Changes to an antibody Fv against a Mucorales RlpA-like protein

A tryptophan on a beta strand marked the site, with a phenylalanine and an isoleucine following it and charged loops nearby. The target was an RlpA-like double-psi beta-barrel domain-containing protein from Mucorales, and the binder was an antibody Fv. Structures and outcomes alike were computed, not measured, with each effect taken from a comparison of how predicted interfaces scored.

Target sequence: MRKRGGKSSGSTSGSFSGTGTWFIPSTEGGSEGACGGNNKDNAPIVAMNKEQYGDTSSKSQWCGKKLKITSGGKSTTATVTDACPECKKGDLDLTTAVFKKLGDLDKGVLDITWEVAGDD

Starting design: VH: QVQLQQSGAEVKKPGESLKISCEASGYNLAHIYVGWVRQMPGKGLEWMGIINTSRGKTRYSPPFQGQVTITADRSITTAYLEWSSLKASDTAMYYCARLVVIDDQYGFDPWGQGTLVTVSS VL: DIQMTQSPDSLAVSLGERATINCESSQTLYDEDDDEDSLAWYQQKPGQPPKLLISWNSPHLSGVPDRFSGSGSGTSFTLTISSLQAEDVAVYYCQQYLDGYWTFGQGTRLEIK

In silico complex, binder last:
């Protein structure tokens, strides 16, 4: 029996792992993301996989959250401003500004872990 | 190295549909942008549009918006360019190319070999 | 939209001599965030697909001969071939990529004199 009004896959606590890819907001038909903001190509932003983001036609509880993203011993922070409809749970699509702090863009993909960043 | 293999030349009549392909092969193909470029006989290069093959998101140059459809199949790393109803003015060479980013520099490299589309009565 | 205009439309240059191709944009291509100009140059030899030569104004890409160089800034850019070789016969295109539209110039045909 499907529960209505209960929590879905939208929990923002915990640590996640998956694949990081990169994207260029302006090259994808405009800069407005699923969270409603204006995504600049050089900004430290991330598009959240659809499974965790939820309904991509509305703002998610993830919108505006800063994530700490780690790959290969390197870490950086980025803000959730968009959704990635074809990404799987745990996956993130990163602007090139974020991706290049974690690895070479020519790799195309990174193994990542990530969590909501503290204010510290 | 990435290589782009395009589908073969096409001879079509006005009003027919057509879907041509651009298959990427080689090292590290998990995510690419593929652009499509038209070159009419004796003319220069015209950027038609681009697709993020992982996200399925597209952007078209305004003259091509609504005139063609760009799609992708991520599972085989292939992009497509499609016409629902060809016109004689669609006669041209069509190239696909991969977007590359090195040291914050952008460009298209490599390019496919081209697909010649001839539309005549 | 940003418009790209090349000059001349064609030129003929003797082997070993310097060739200069100009590209003008309708607005600045300078990206303040990257402190760089968003411009690339391509070569298309007869019967071949285009090939990327220079990504942004100046940098040399691996596999591109040292005789190719880019210069300029803002709205005015130049591709220079310092000593023309027979294999450099081609059409050369500039391309802007500042605004997410990947606009080419109309091309410049380079021939041996």
């Amino acid at each position: 029996m499907r529960k209505r009004g209960g929590k879905s896959s939208g929990s923002t606590s915990g640590s996640f792992s998956g694949t990081g890819t990169w994207f260029i907001p302006s090259t994808e038909g405009g800069s407005e993301g699923a969270c409603g903001g204006n995504n600049k190509d050089n900004a430290p932003i991330v598009a959240m996989n659809k499974e965790q983001y939820g309904d991509t036609s509305s703002k998610s509880q993830w919108c505006g959250k800063k994530l700490k993203i780690t790959s290969g011993g390197k870490s950086t922070t980025a803000t959730v401003t968009d959704a990635c409809p074809e990404c799987k749970k745990g996956d993130l699509d990163l602007t090139t500004a974020v991706f290049k702090k974690l690895g070479d863009l020519d790799k195309g993909v990174l193994d990542i872990t990530w969590e909501v960043a503290g204010d510290d | 190295q990435v290589q782009l293999q395009q589908s073969g030349a096409e001879v079509k009549k006005p009003g027919e549909s057509l879907k041509i392909s651009c298959e990427a092969s080689g090292y590290n193909l998990a995510h690419i942008y593929v652009g499509w470029v038209r070159q009419m006989p004796g003319k220069g290069l015209e950027w038609m549009g681009i697709i993020n093959t992982s996200r399925g998101k597209t952007r078209y140059s305004p003259p091509f918006q609504g005139q063609v459809t760009i799609t992708a199949d991520r599972s085989i790393t292939t992009a497509y360019l499609e016409w629902s109803s060809l016109k004689a003015s669609d006669t041209a060479m069509y190239y696909c190319a991969r977007l590359v980013v090195i040291d914050d520099q952008y460009g298209f490299d490599p390019w496919g070999q081209g697909t010649l589309v001839t539309v005549s009565s | 939209d940003i418009q790209m205009t090349q000059s001349p439309d064609s030129l003929a240059v003797s082997l070993g001599e310097r060739a200069t191709i100009n590209c003008e944009s309708s607005q600045t291509l300078y990206d303040e965030d990257d402190d760089e100009d968003s411009l690339a140059w391509y070569q298309q030899k007869p019967g071949q697909p285009p090939k990327l030569l220079i990504s942004w104004n100046s940098p040399h890409l691996s596999g591109v001969p040292d005789r190719f160089s880019g210069s300029g800034s803002g709205t005015s850019f130049t591709l220079t071939i310092s000593s023309l070789q027979a294999e450099d016969v081609a059409v050369y295109y500039c391309q802007q990529y500042l605004d997410g539209y990947w606009t080419f110039g109309q091309g410049t045909r380079l021939e041996i004199k």

The prefixes H: and L: mark the binder's heavy and light chains, and residues without a prefix belong to the target. Numbering runs sequentially along each chain and follows no antibody scheme. A script chose the changes, and each variant was made from and compared with the best design so far, called the parent.

In the starting model, H:Tyr33 lay against Trp22, Phe23, Ile24, Thr27 and Glu28. H:Arg55 formed salt bridges with Glu28 and Asp93, CDR-H3 reached Trp22, Ile24, Lys100 and Leu105, and L:Asp33 met Asn42.

Changing H:Gly56 to Thr and H:Val101 to Phe gave a variant that scored about level with the parent and was not kept. H:56 had no stable target contact in either form. In CDR-H3, the valine had touched both Trp22 and Leu105, whereas the phenylalanine kept only Leu105. H:Arg55 and H:Arg59 also lost some packing, so the added bulk brought no evident gain.

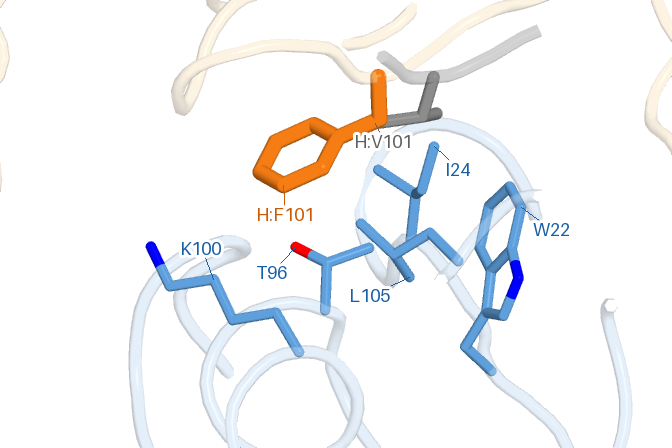
H:Val101 to Phe beside Trp22, Lys100 and Leu105, with the old side chain gray, the new one orange and target residues blue. In every panel, a dashed line is a polar contact in that particular model; a bond that most other predictions lack is treated as absent in the text.

H:Asp104 to Glu with L:Asp33 to Glu made no appreciable difference, and the parent stayed. H:Glu104 preserved the salt bridge to Lys100, and L:Glu33 still hydrogen-bonded to Asn42, now through backbone atoms. Both positions appeared to tolerate an acid longer by one methylene.

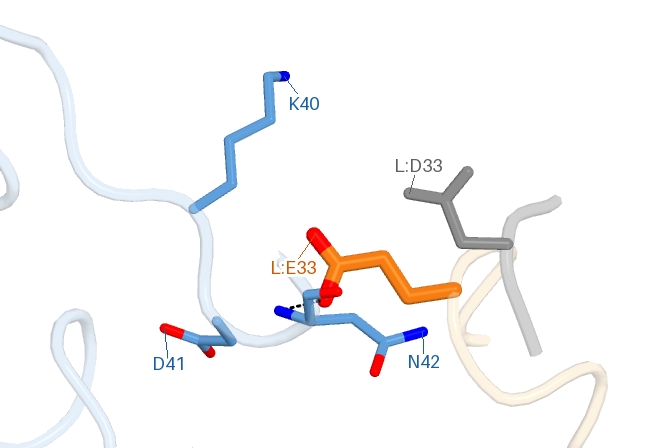
L:Asp33 to Glu near Lys40, Asp41 and Asn42.

With H:Asn28 to Pro and H:Tyr33 to Val, both in CDR-H1, the design scored far below the parent. It could not be placed confidently on the target, so there were no new contacts to read. The asparagine had hydrogen-bonded to the Asp106 backbone, and the tyrosine to Glu28 and the Ile24 backbone. Neither new side chain could make such bonds, but the pair did not show which loss mattered.

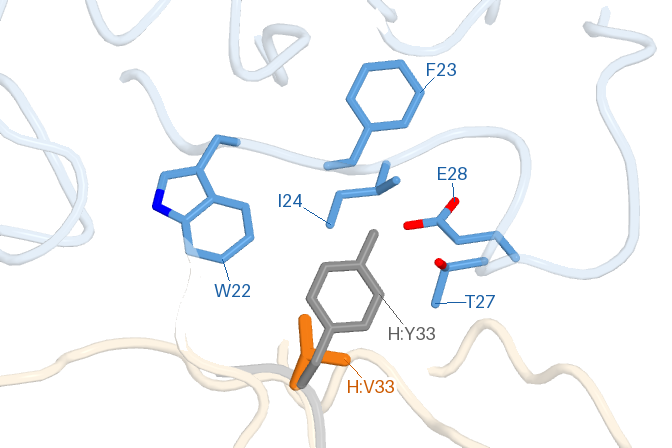
H:Tyr33 to Val, laid onto the parent's pose, with Trp22, Phe23, Ile24, Thr27 and Glu28.

The combination of H:Val100 to Pro and H:Tyr106 to Phe fell far below the parent and gave no reliable pose. In CDR-H3, the valine had made no lasting target contact, while the tyrosine had rested on Ile24. Phenylalanine retained the ring, so a loop distorted by proline seemed the likelier cause, though this was not isolated.

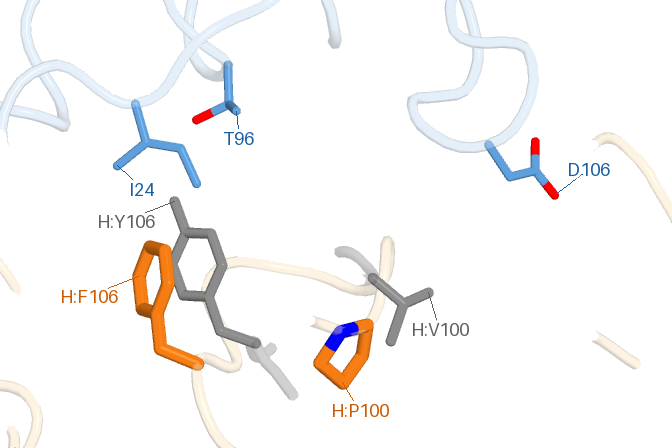
H:Tyr106 to Phe and H:Val100 to Pro, shown with Ile24, Thr96 and Asp106.

H:Tyr33 to Val, made alone, scored far below the parent. This one change was enough to leave the binding mode uncertain. A short, branched side chain presumably could not span the stretch from Trp22 to Glu28, and it had no hydroxyl to replace the tyrosine's hydrogen bonds.

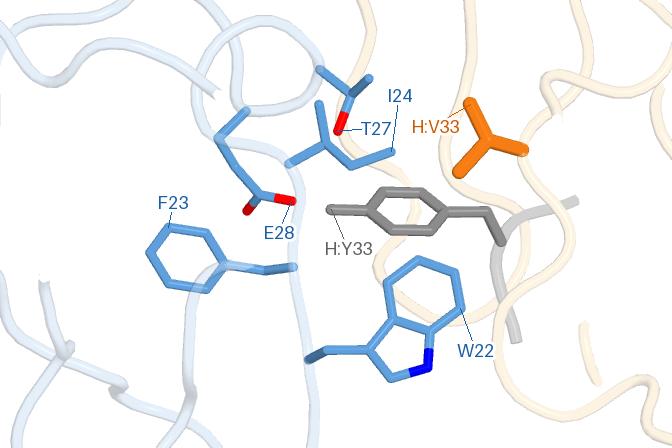
H:Tyr33 to Val against Trp22, Phe23, Ile24, Thr27 and Glu28.

A variant carrying H:Ser54 to Asn and L:Gly100 to Arg came in below the parent. H:54 lost its faint contact with Glu86. In CDR-L3, the glycine had grazed Ser26 and Thr27, whereas the arginine brushed Gly30 and Ser31 and found no acidic partner. H:Arg55 came off Phe23 and H:Arg59 off Glu28, suggesting a disturbed CDR-H2 fit that either change could have caused.

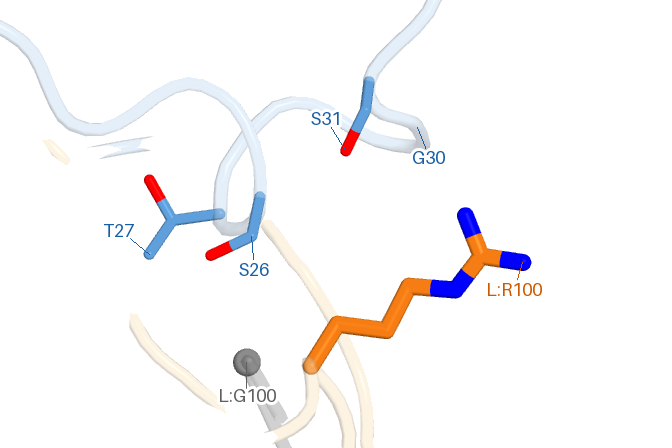
L:Gly100 to Arg near Ser26, Thr27, Gly30 and Ser31.

H:Tyr33 to Ile together with H:Tyr106 to Thr scored far below the parent, and no dependable complex emerged. Both rings that had lain on Ile24 were gone. As with valine, an aliphatic residue at H:33 appeared to be a poor substitute for tyrosine, although the threonine may have added to the loss.

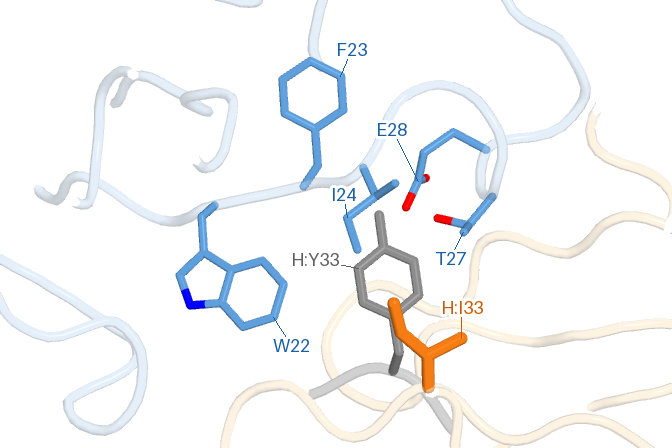
H:Tyr33 to Ile beside Trp22, Phe23, Ile24, Thr27 and Glu28.

The single change H:Val101 to Trp put the design far below the parent. The valine had fitted against Trp22 and Leu105, but the variant had no trustworthy pose. Since phenylalanine had been tolerated here, the larger indole probably exceeded the available room.

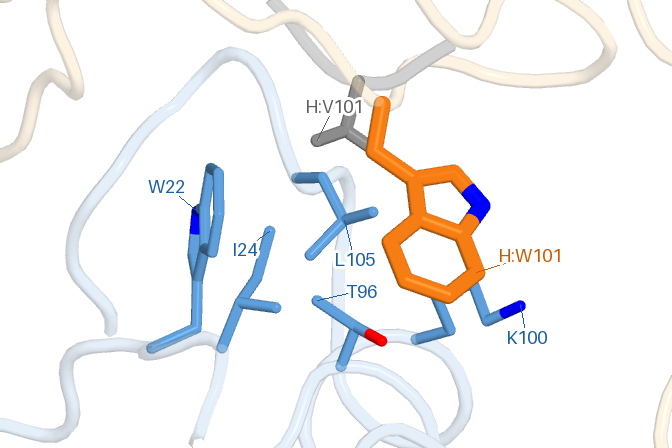
H:Val101 to Trp among Trp22, Ile24, Thr96, Lys100 and Leu105.

H:Tyr106 to Phe with L:Asp33 to Tyr scored above the parent, and both changes were carried forward. H:Phe106 kept Ile24 and added Thr96. In CDR-L1, the tyrosine traded the aspartate's hydrogen bond to Asn42 for broader packing across Lys40, Asn42, Ala43 and Pro44, a loop surface that plausibly suited a flat ring. L:Asp31 took up a hydrogen bond to Asn42 and H:Leu99 reached Trp22, while H:Arg55 lost Phe23 and its salt bridge to Glu28. Neither change could be credited alone, but the result pointed further to proline as the trouble in the earlier H:Phe106 variant.

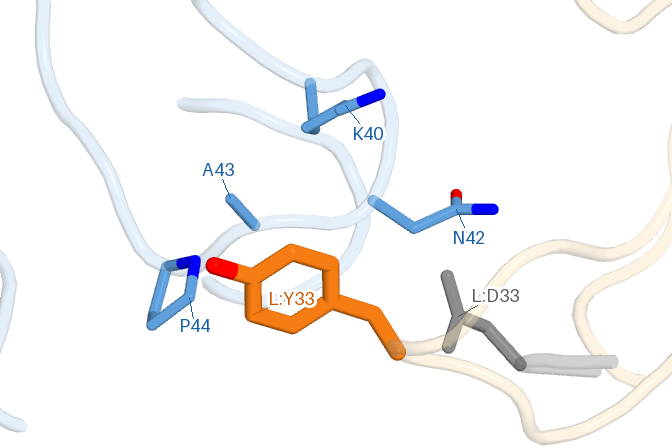
L:Asp33 to Tyr against Lys40, Asn42, Ala43 and Pro44.

On this new parent, L:Asp34 to Phe and L:Gly100 to Ser scored far below it, with no convincing placement on the target. The aspartate had hydrogen-bonded to Asn42, which a phenyl ring could not do. The glycine had sat close to Ser26 and Thr27, where even a small side chain might have altered the loop. Either could have been responsible.

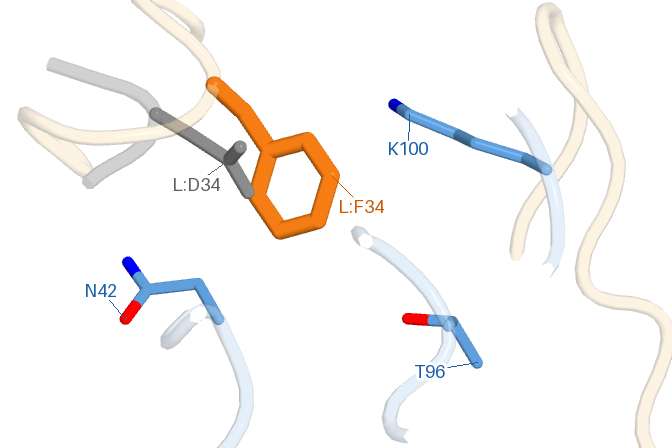
L:Asp34 to Phe with Asn42, Thr96 and Lys100.

Changing H:Ala30 to Thr and H:Gly107 to Ser lifted the design far above the parent, which it replaced. The alanine in CDR-H1 had only skimmed Lys107 and Val109, whereas the threonine hydrogen-bonded to the target's Lys107 backbone. H:107 made no steady target contact before or after, so any effect of the serine was probably on the shape of CDR-H3. L:Tyr97 gained a hydrogen bond to Asp41, although L:Asp99 also came near that like-charged residue. The new bonds may have helped, but the two changes were not separated.

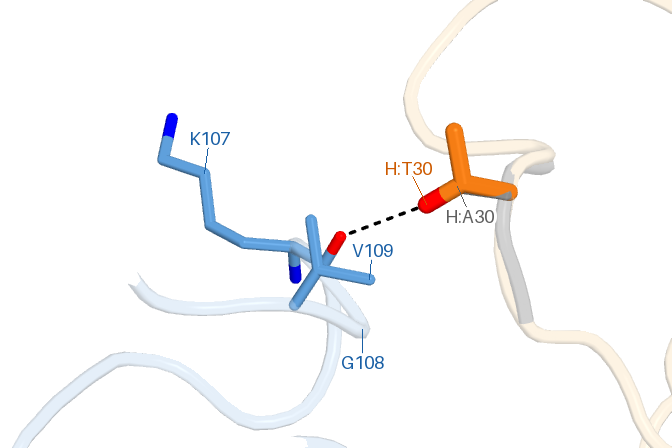
H:Ala30 to Thr beside the target's Lys107, Gly108 and Val109.

H:Thr58 to Gln paired with L:Trp102 to Thr scored below the parent. H:58 stayed at the margin of the interface. The CDR-L3 tryptophan had packed against Thr27, and the smaller threonine no longer held that contact. H:Ile50 also left Thr27 and H:Leu99 left Trp22. Renewed packing by H:Tyr33 on Ile24 and Thr27 apparently did not make up for these losses.

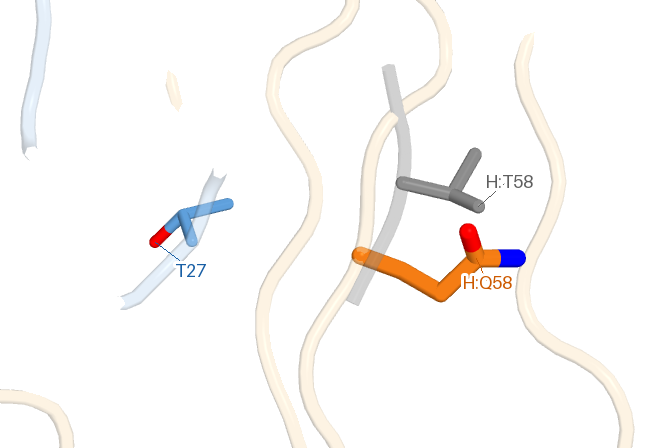
H:Thr58 to Gln near Thr27.

The variant with H:Ile50 to Phe and L:Gly100 to Ile landed far below the parent, and its pose was unresolved. The isoleucine at H:50 had rested on Thr27, and the glycine had lightly touched Ser26, Thr27 and Asp41. Both changes added bulk around the same short target helix, so crowding was a reasonable guess.

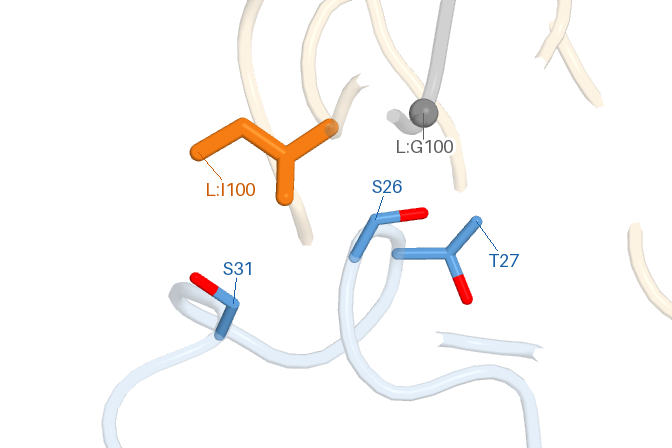
L:Gly100 to Ile beside Ser26, Thr27 and Ser31.

After H:Thr58 to Ser and H:Phe106 to Met, the design scored below the parent. The serine kept a glancing contact with Thr27 but not with Gly29. The phenylalanine had spanned Ile24 and Asp41 in this parent, and the methionine held only Ile24. A flexible chain may have filled that space less well than a ring, though the serine's share was unknown.

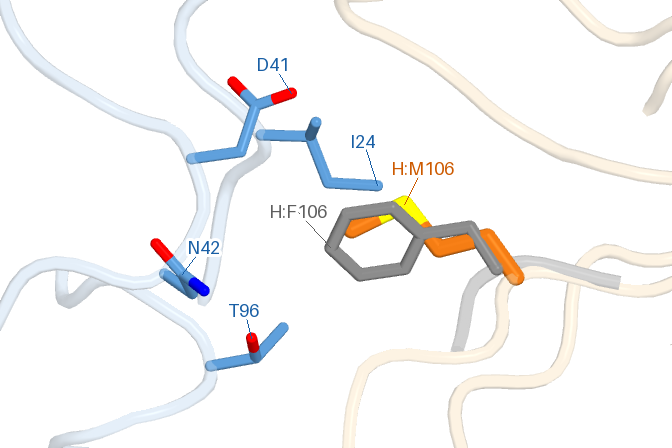
H:Phe106 to Met with Ile24, Asp41, Asn42 and Thr96.

L:Tyr33 to Glu with L:Asp34 to Glu scored about the same as the parent and was not adopted. L:33 gave up its packing on Lys40, Asn42 and Ala43, while L:34, which had no stable contact in this parent, now reached Asn42. That contact may have compensated, or the tyrosine's packing may have mattered less than its extent suggested.

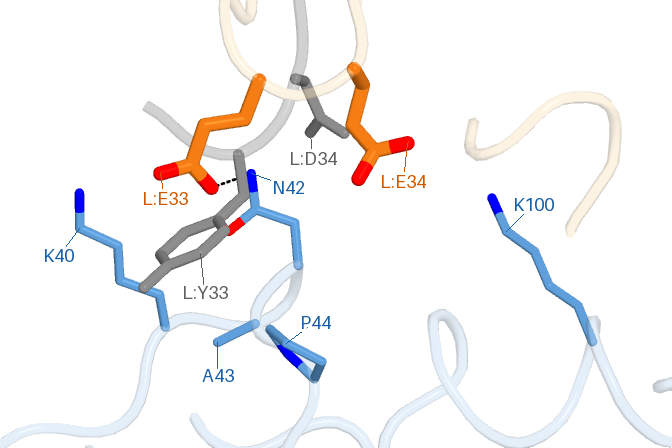
L:Tyr33 to Glu and L:Asp34 to Glu near Lys40, Asn42, Ala43, Pro44 and Lys100.

Combining H:Thr30 to Ser and L:Gly100 to Arg dropped the design far below the parent. The serine preserved the hydrogen bond to the Lys107 backbone. The arginine lay against Ser31 in place of the glycine's light contacts with Ser26, Thr27 and Asp41. L:Tyr97 lost its bond to Asp41, and H:Leu99 came off Trp22. Suspicion fell mainly on the arginine, since every variant replacing L:Gly100 had scored below its parent, though always alongside a second change.

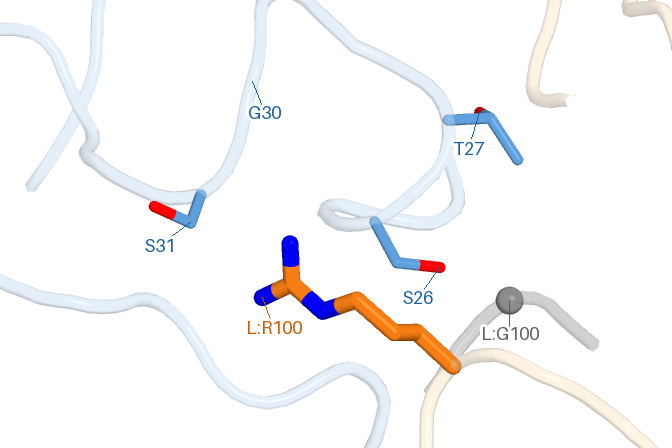
L:Gly100 to Arg among Ser26, Thr27, Gly30 and Ser31.

H:Asn52 to Arg, on its own, scored above the parent and was kept. In this parent the CDR-H2 asparagine had scarcely reached Glu28. The arginine formed salt bridges with Glu28 and Asp93, hydrogen-bonded to Thr21 and the Trp22 backbone, and packed against Phe23. The gain belonged to this change, most likely because a long, positive side chain could pass along the aromatic ring and engage both acids.

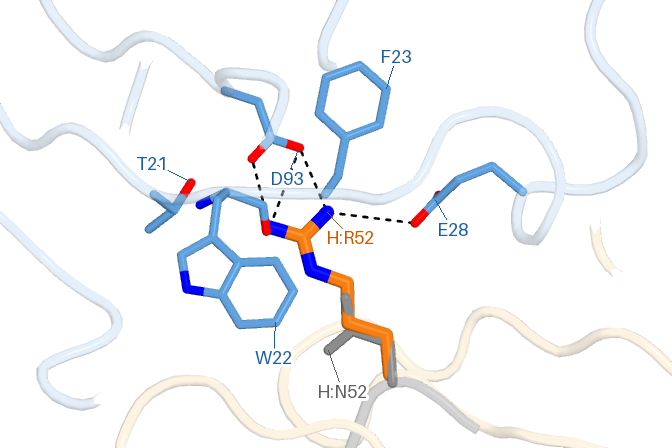
H:Asn52 to Arg with Thr21, Trp22, Phe23, Glu28 and Asp93.

That variant was the best overall. It scored far above the starting design, and its interface was predicted with confidence. It carried H:Ala30 to Thr, H:Asn52 to Arg, H:Tyr106 to Phe, H:Gly107 to Ser and L:Asp33 to Tyr.

Final design: VH: QVQLQQSGAEVKKPGESLKISCEASGYNLTHIYVGWVRQMPGKGLEWMGIIRTSRGKTRYSPPFQGQVTITADRSITTAYLEWSSLKASDTAMYYCARLVVIDDQFSFDPWGQGTLVTVSS VL: DIQMTQSPDSLAVSLGERATINCESSQTLYDEYDDEDSLAWYQQKPGQPPKLLISWNSPHLSGVPDRFSGSGSGTSFTLTISSLQAEDVAVYYCQQYLDGYWTFGQGTRLEIK

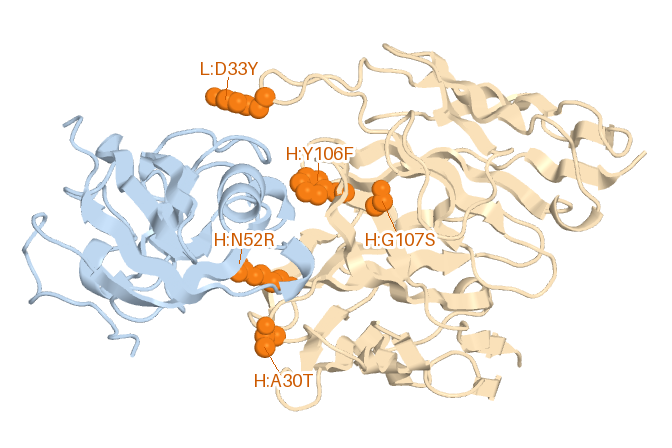
The whole final complex, with the target pale blue, the binder pale orange and side chains that differ from the start as orange spheres.

The predictions favored a binder that covered Trp22 and Ile24 with well-fitted hydrophobic side chains and met the surrounding charges with opposite ones. The clearest cases were tyrosine at H:33, with its ring on Trp22 and hydrogen bonds to Ile24 and Glu28, and arginine at H:52, bridging Glu28 and Asp93. H:Leu99, H:Val101 and an aromatic ring at H:106 completed the hydrophobic cover, while H:Ile50 and L:Trp102 held Thr27. At the rim, H:Arg55 paired with Asp93, H:Lys57 with Glu86 and an acid at H:104 with Lys100, and L:Tyr97 and L:Asp31 hydrogen-bonded to Asp41 and Asn42. H:Thr30 and H:Ser107 were favored as a pair, although the threonine's hydrogen bond was not among the final contacts. L:33 accepted either a ring or an acid.

The predictions disfavored aliphatic replacements for H:Tyr33 and tryptophan at H:101. On the weaker evidence of paired changes, they also argued against any side chain at L:100, proline at H:100, phenylalanine at H:50 or L:34, and removing the rings at H:106 and L:102.